Mutations in a nanobody against a Chloroflexota cohesin domain

The target was a cohesin domain-containing protein from Chloroflexota.

Target sequence: MQGTHFTVSYHTAGNLAANHSFIFKVPFDCQLIGVSAAASNASSGILDVGYTGALEAYVLNMDVGDSSVAAILDEPGDFVDDNFPHIAALTNIICTLDYDGAGGTAASDFTLVLTFTEG

Starting nanobody, numbered sequentially rather than by an antibody scheme: QVQLAESGGGLVQPGGSLRLSCSASGGHFKHLIFGWYRQAPGKQRELVASIGPRSHHKTNYADSVKGRFTISRDNVEKRVYLEMNNLKPEDTAVYYCNADYSRGDYWGQGTQVTVSS

Predicted structure:
């Protein structure tokens, strides 16, 4: 990890009733090195991270943690291509939360933190 | 895209055992959630067992098979297994392998298991 480290975070309060998308751009080249996700309850929530046209390109089927222990992906093997993803400047990054895992327990008070290194 | 193929079905006597195998090609195997489903004639397809992705994966079983069936995966060989022990006539069904993630389901064509004396 060689450049400046920074985070992007999102929080959605309350009991979720539908899937959510969280969308942003980073104005320089970066590498995704960590993803942390938690709900306030033991939910069936599933998170994907990718970009426009490939919603699971970086992270596929990340389980969401609970109020006791947040889930974390922080090793190369946790990511789709077994490497920390390199992301070009201005990529339309999209995080997609399947709030209940298609018929399971819905997530509440969802928190997401993505950690990047510049470069 | 993921392509799934089941094998290992057959005719077995009550109390017997079978091991079903599901081979997967395409996709990112270790990151997929897999399940075995079954459908008997005139019945709805039901979940038998599921197994989560990567290491430390969770397993879940239908109450009717707990203690008798075991789901497992081999991320190197890209295979998912269902070990079925102490088989009963009510286990007779077509068994389907499923790979699931947020964009949709992938299904095999199924393998017949018949438990009959």
């Amino acid at each position: 990890m060689q450049g400046t480290h920074f985070t992007v975070s999102y929080h959605t309060a309350g009991n979720l009733a539908a899937n959510h998308s969280f969308i942003f751009k980073v104005p320089f080249d970066c590498q995704l090195i960590g993803v942390s996700a938690a709900a306030s309850n033991a939910s069936s929530g599933i998170l994907d991270v990718g970009y426009t046209g490939a919603l699971e390109a970086y992270v596929l089927n990340m389980d969401v943690g609970d109020s006791s222990v947040a889930a974390i992906l922080d090793e190369p093997g946790d990511f789709v291509d077994d490497n920390f993803p390199h992301i070009a400047a201005l990529t339309n990054i999209i995080c997609t939360l399947d709030y209940d895992g298609a018929g399971g327990t819905a997530a509440s008070d969802f928190t997401l933190v993505l950690t990047f290194t510049e470069g | 895209q993921v392509q799934l193929a089941e094998s290992g079905g057959g005719l077995v006597q009550p109390g017997g055992s079978l091991r079903l195998s599901c081979s997967a090609s395409g996709g990112h195997f270790k990151h997929l959630i897999f399940g075995w489903y079954r459908q008997a004639p005139g019945k709805q397809r039901e979940l038998v067992a599921s197994i989560g992705p990567r290491s430390h994966h969770k397993t879940n079983y239908a109450d009717s098979v707990k203690g008798r069936f075991t789901i497992s995966r081999d991320n190197v060989e890209k295979r998912v297994y269902l070990e079925m022990n102490n088989l009963k006539p009510e286990d007779t069904a077509v068994y389907y392998c499923n790979a699931d993630y947020s964009r949709g389901d992938y299904w095999g064509q199924g393998t017949q298991v018949t438990v009959s004396s």

All structures and effects described here were computed from predicted models of the binding interface, not measured.

1. The first design carried H28Y in the nanobody's CDR1, where His28 rested against Val80 in a target loop. The mutation was predicted to destabilize the complex, and the starting sequence was kept. Tyr28 lay against the same valine, so the larger ring found no new partner, but the contacts did not explain the loss.

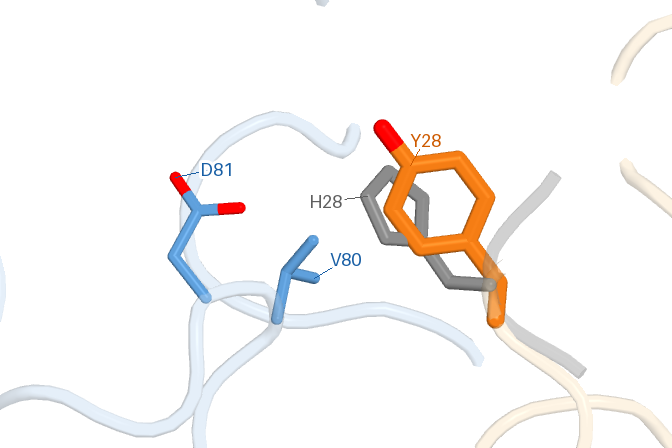
H28Y near target Val80 and Asp81, with the old side chain in gray, the new one in orange and the target's residues in blue. Each close-up shows one of several predicted models, with close polar atoms joined by dashes; a bond that most other predictions lack is treated as absent in the text.

2. D100R reversed a charge in CDR3, where Asp100 only grazed the target's Asn61. Predicted affinity was higher, and this became the best design so far. Arg100 formed a salt bridge with Asp98 and packed on Ile46, both in target strands, while its backbone hydrogen-bonded to Asn61. Nearby, the nanobody's Tyr101 gained a hydrogen bond to target Glu56, and Ser102 settled against that glutamate. A long, positive side chain probably suited this acidic surface better than a short, negative one.

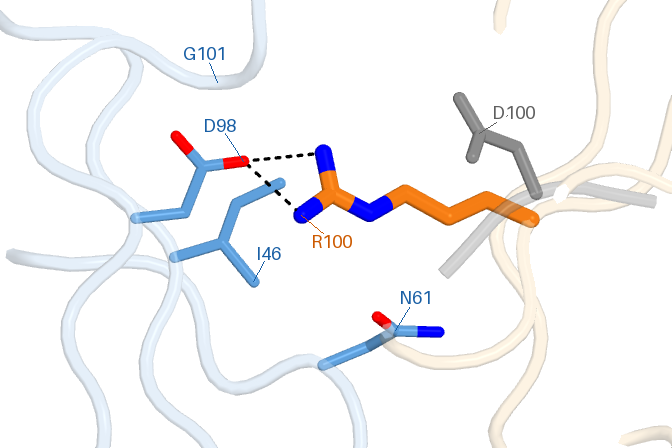
D100R with target Ile46, Asn61, Asp98 and Gly101.

3. R54M was introduced in CDR2 of the D100R design. Arg54 had hydrogen-bonded to the target backbone at Leu60 and Asn61 and leaned on Asp78 in a helix. This design came out far behind in the prediction. Met54 made no lasting contact, the nanobody's His31 left Asp78, and its Ser102 traded a hydrogen bond with target Asp48 for one with Glu56. Methionine has length but no side-chain donors, which suggested that arginine's polar tip was what held the backbone carbonyls.

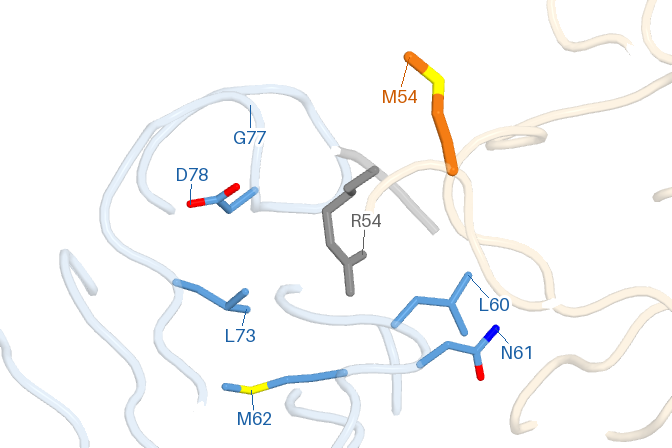
R54M with target Leu60, Asn61, Gly77 and Asp78.

4. I33T placed a smaller, more polar residue in CDR1, where Ile33 packed against the target's Asn61. The change was computed to be unfavorable. Thr33 hardly reached the asparagine, although the nanobody's Pro53 now touched it, and Ser102 again switched its hydrogen bond from target Asp48 to Glu56. Threonine retained isoleucine's branching but probably filled too little of the space.

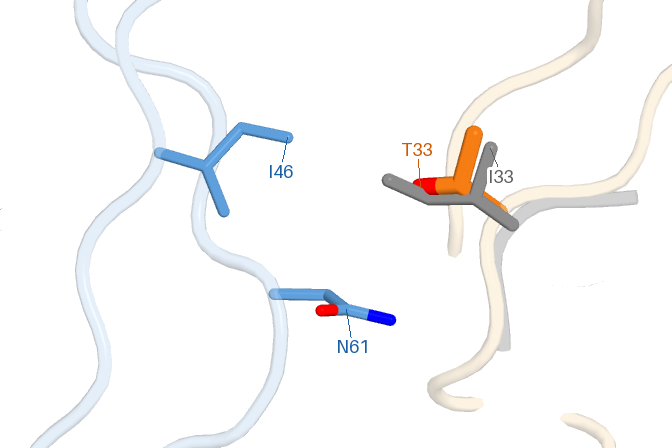
I33T with target Ile46 and Asn61.

5. I33S replaced the same isoleucine, and its packing surface against target Asn61, with a small, unbranched side chain. The mutation was expected to hurt badly. Ser33 only brushed Asn61, and the nanobody's Arg100 lost its packing on target Ile46. The steeper fall than with threonine suggested that nonpolar bulk here both met the target and supported CDR3.

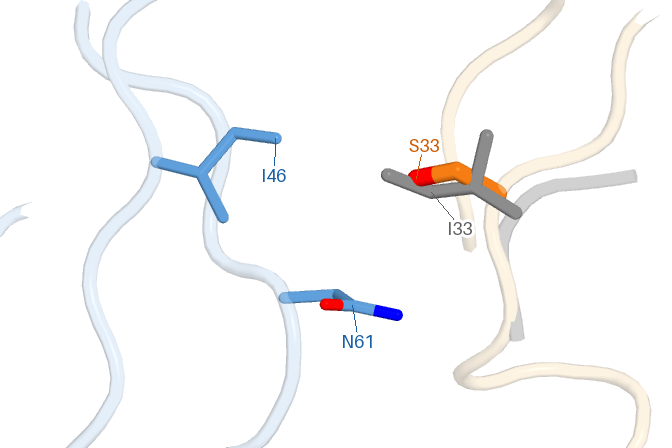
I33S with target Ile46 and Asn61.

6. L32S altered the adjacent CDR1 residue, a leucine in only marginal contact with the target's Leu60 and Asn61. Predicted affinity was lower. Ser32 stayed at the edge of Asn61, and the nanobody's His28 and Pro53 picked up packing on Leu60 and Asn61, respectively. Its Tyr101, however, lost both packing and hydrogen bonding with target Glu56. Leu32 may therefore have served mainly to position the binding loops.

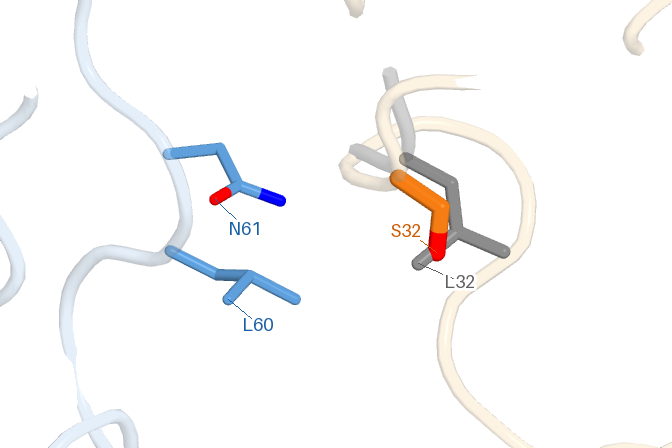
L32S with target Leu60 and Asn61.

7. R100S shortened the CDR3 side chain that lay on target Ile46 and paired with Asp98. The design fell behind the best design so far in the prediction. Ser100 preserved the backbone hydrogen bond to Asn61 but made neither side-chain interaction, and the nanobody's Ser102 stopped packing on target Glu56. The backbone bond alone apparently could not supply arginine's whole contribution.

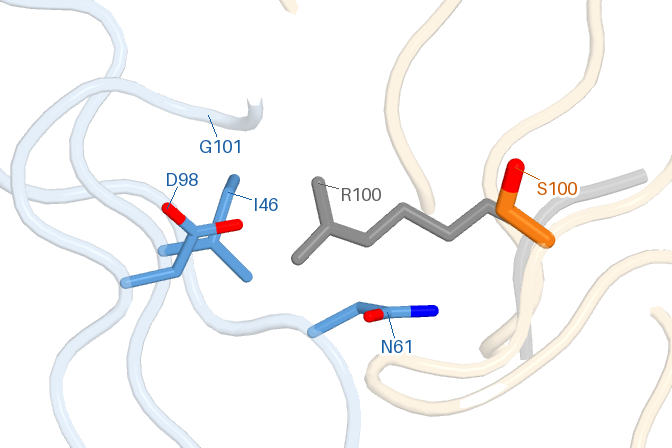
R100S with target Ile46, Asn61, Asp98 and Gly101.

8. K30N removed a positive charge from CDR1, where Lys30 formed a salt bridge with the target's Asp82 and a hydrogen bond to the backbone of Gly77. The change was computed to be strongly unfavorable. The model could not place the nanobody with confidence, so no contacts could be assigned to Asn30. A shorter, neutral side chain plausibly gave up an important anchor, though the uncertain structure left that explanation tentative.

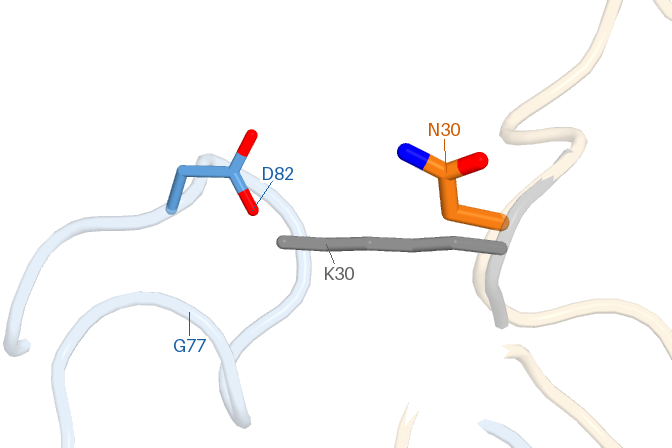
K30N with target Gly77 and Asp82.

9. R100N put a neutral amide in place of the arginine that engaged target Ile46, Asn61 and Asp98. It was predicted to destabilize the complex. Like serine, Asn100 kept only the backbone hydrogen bond to Asn61. The nanobody's Pro53 gained packing on that residue, while Tyr101 lost its hydrogen bond to target Glu56. Polarity seemed to be no substitute for reach and positive charge.

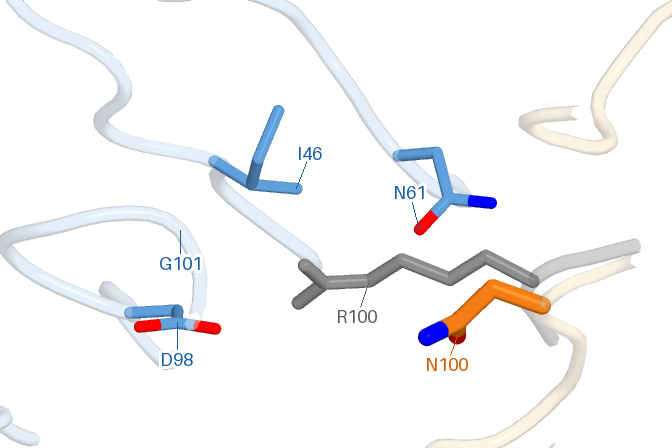
R100N with target Ile46, Asn61, Asp98 and Gly101.

10. R100P changed the backbone as well as the side chain of Arg100, whose main chain bonded to target Asn61 while its side chain met Ile46 and Asp98. Predicted affinity was much lower. Pro100 merely skimmed Asn61, and the nanobody's Ser102 shifted its hydrogen bond from target Asp48 to Glu56. Proline lacks an amide hydrogen and restricts the chain, and the resulting loss of the backbone bond probably explained why it cost more than serine or asparagine.

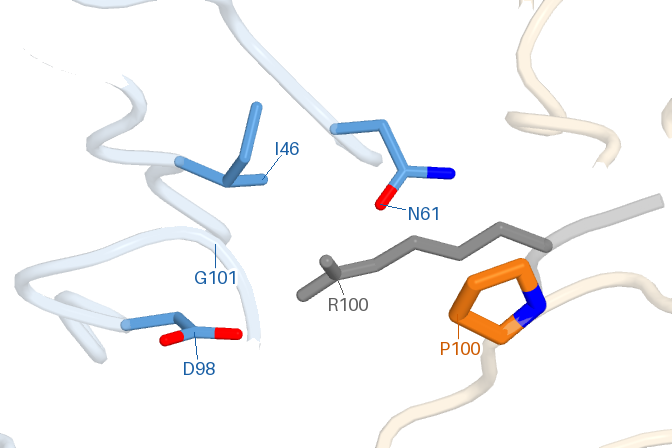
R100P with target Ile46, Asn61, Asp98 and Gly101.

11. I33P brought proline into CDR1, replacing the isoleucine that rested on target Asn61. This design trailed by a wide margin in the prediction. Pro33 still packed on Asn61, but CDR3's contacts shifted: Arg100 left target Ile46, and Tyr101 lost its hydrogen bond to target Glu56. A hydrogen bond from Ser102 and a salt bridge from Arg103, both newly made to Glu56, did not compensate. The rigid ring may have distorted the support beneath CDR3.

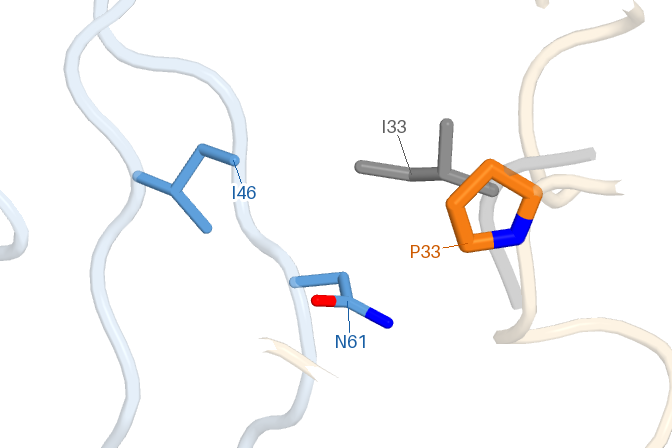
I33P with target Ile46 and Asn61.

12. S102G removed a CDR3 side chain that hydrogen-bonded to the target's Asp48 and packed on Glu56. The mutation was predicted to stabilize the complex, and it joined D100R in the best design so far. Gly102 made a backbone hydrogen bond to Asn61. The nanobody's Ile33, Pro53 and Arg100 gained packing on target Ile46, Asn61 and Asp98, respectively, although Tyr101 gave up its hydrogen bond to Glu56. Glycine's small size and flexibility probably let the loop sit closer, outweighing the lost polar contacts.

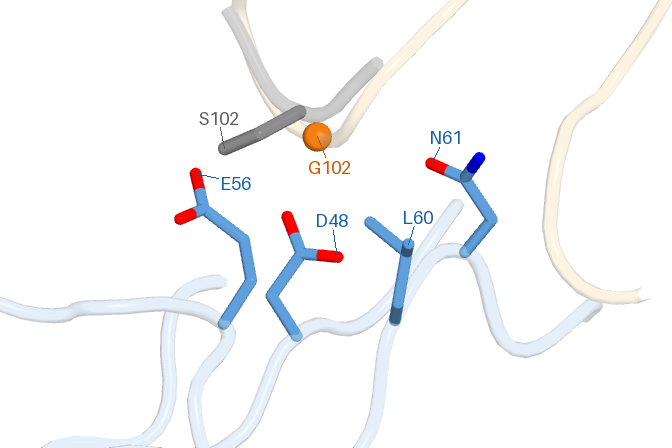
S102G with target Asp48, Glu56, Leu60 and Asn61.

13. L32M was made on the D100R/S102G background, at the CDR1 leucine that lightly touched target Leu60 and Asn61. It was expected to hurt considerably. Met32 remained barely in contact with Asn61, and the backbone hydrogen bond from the nanobody's Gly102 to that residue disappeared. Hydrophobicity alone seemed insufficient, and leucine's branched shape may have helped hold CDR3 in place.

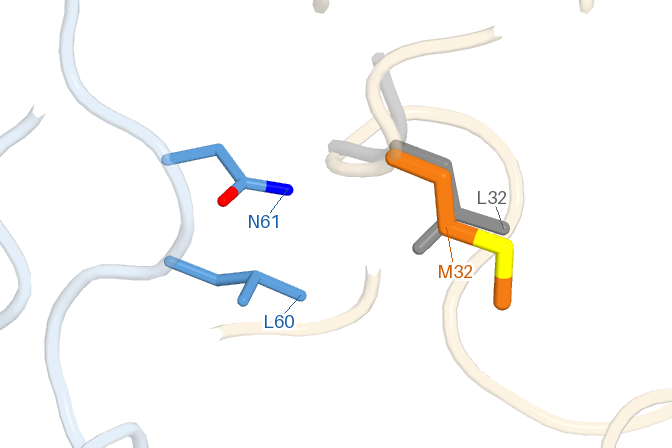
L32M with target Leu60 and Asn61.

14. R100A reduced to a methyl group the arginine that now packed on both target Ile46 and Asp98, in addition to forming its salt bridge. The result was computed to be unfavorable. Ala100 retained the backbone hydrogen bond to Asn61, and the rest of the interface was unchanged. This gave the clearest indication that the arginine side chain itself contributed to the predicted affinity.

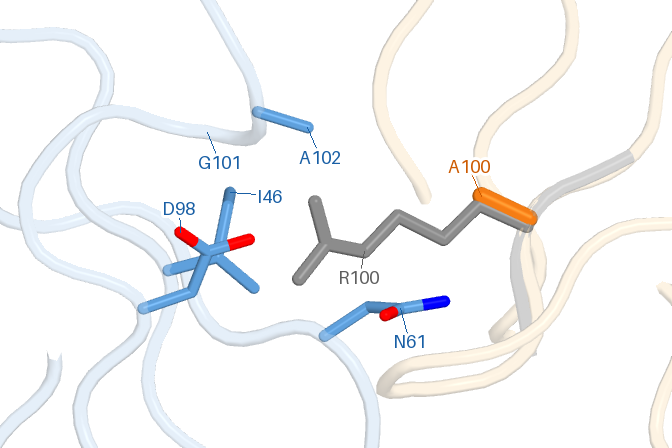
R100A with target Ile46, Asn61, Asp98, Gly101 and Ala102.

15. L32S was tried again, now with Gly102 present and with Leu32 still at the fringe of target Leu60 and Asn61. Predicted affinity dropped sharply relative to the best design so far. Ser32 scarcely touched Asn61, and packing was lost between the nanobody's Ile33 and target Ile46, between Pro53 and Asn61, and between Arg54 and Asp78. These scattered losses again pointed to a structural role for leucine, perhaps a greater one in the closer-fitting complex.

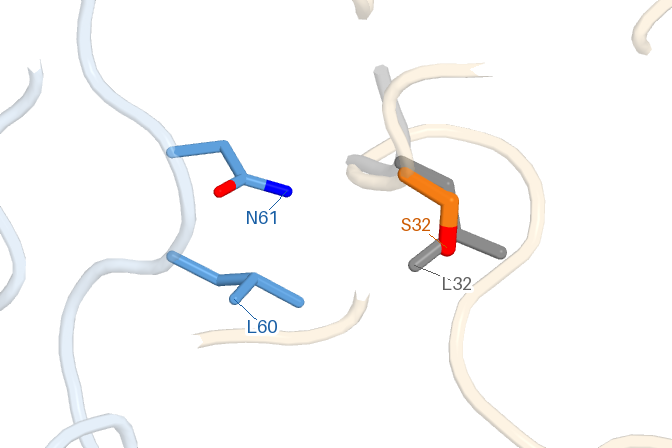
L32S in the Gly102 background, with target Leu60 and Asn61.

16. I33L exchanged one isomer for another in CDR1, where Ile33 now packed on both Ile46 and Asn61 of the target. The design came out behind in the prediction. Leu33 made only glancing contact with either residue. Since size and hydrophobicity were conserved, the fit probably depended on isoleucine's branch near the backbone, combined with the bulk that threonine had lacked.

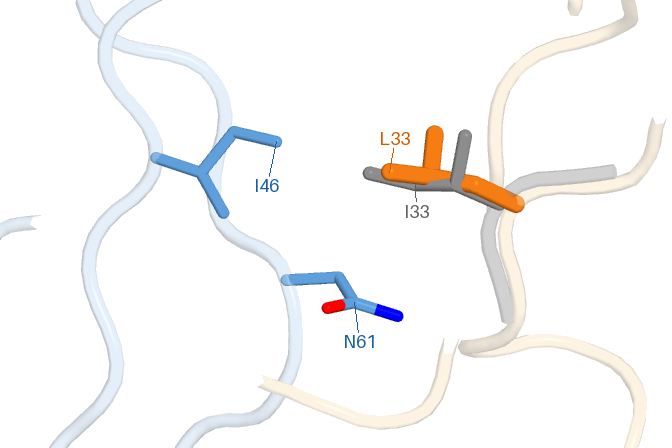
I33L with target Ile46 and Asn61.

17. Y101I substituted an aliphatic side chain for the CDR3 tyrosine that lay across the target's Glu56 and Leu60. The mutation was predicted to destabilize the complex and was not kept. Ile101 still packed on Leu60 but no longer on Glu56. The longer, flat aromatic ring appeared better able to span both loop residues.

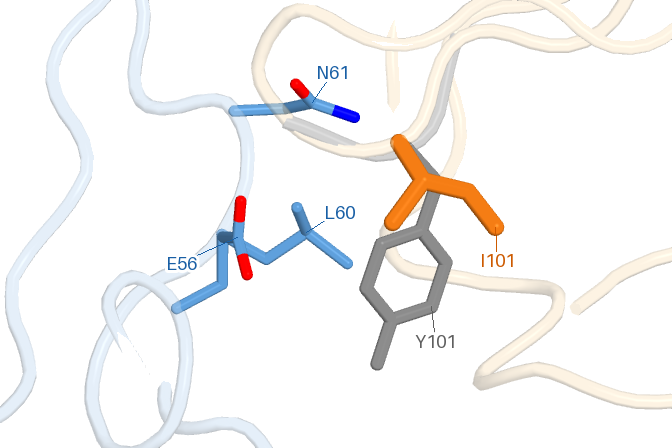
Y101I with target Glu56, Leu60 and Asn61.

The best design overall was D100R/S102G, which came out far ahead of the starting nanobody in the prediction and had a confidently modelled interface.

Final sequence: QVQLAESGGGLVQPGGSLRLSCSASGGHFKHLIFGWYRQAPGKQRELVASIGPRSHHKTNYADSVKGRFTISRDNVEKRVYLEMNNLKPEDTAVYYCNARYGRGDYWGQGTQVTVSS

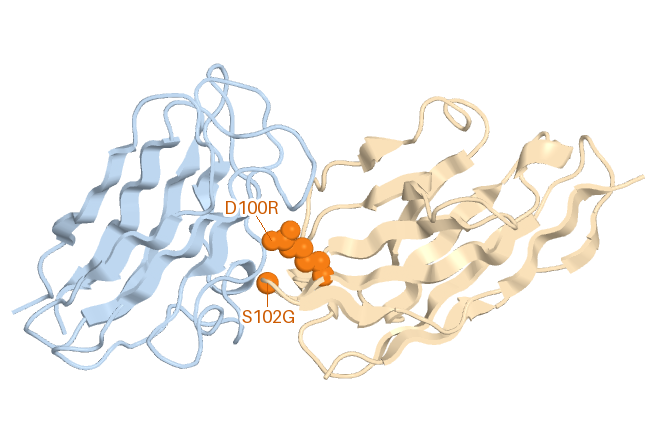
The final complex, with the target in pale blue, the nanobody in pale orange and the mutated positions 100 and 102 as orange spheres.

The predictions favored a binder that surrounded the target's Leu60 and Asn61 with all three CDRs. The nanobody's His31, Arg100 and Gly102 hydrogen-bonded to Asn61 through their backbones, while Arg54 bonded to the target's main chain. Long, positive side chains were preferred around this center: Lys30 for target Asp82 and Gly77, Arg54 beside Asp78, and Arg100 for Asp98 and Ile46.

Elsewhere the models favored particular shapes in the nanobody: isoleucine at 33 against target Ile46 and Asn61, tyrosine at 101 across Glu56 and Leu60, and glycine at 102. Histidine was preferred to tyrosine at 28, and leucine at 32 mattered despite its slight contact. His31 also covered target Leu60 and Asp78 through Val80, but its tolerance for change was untested.

The predictions argued against neutral replacements at nanobody positions 30, 54 and 100, a negative charge at 100, proline at 33 or 100, and small polar residues at 32 or 33. Even conservative hydrophobic exchanges at 32 and 33 lowered the predicted affinity, so shape appeared to count as much as chemical class.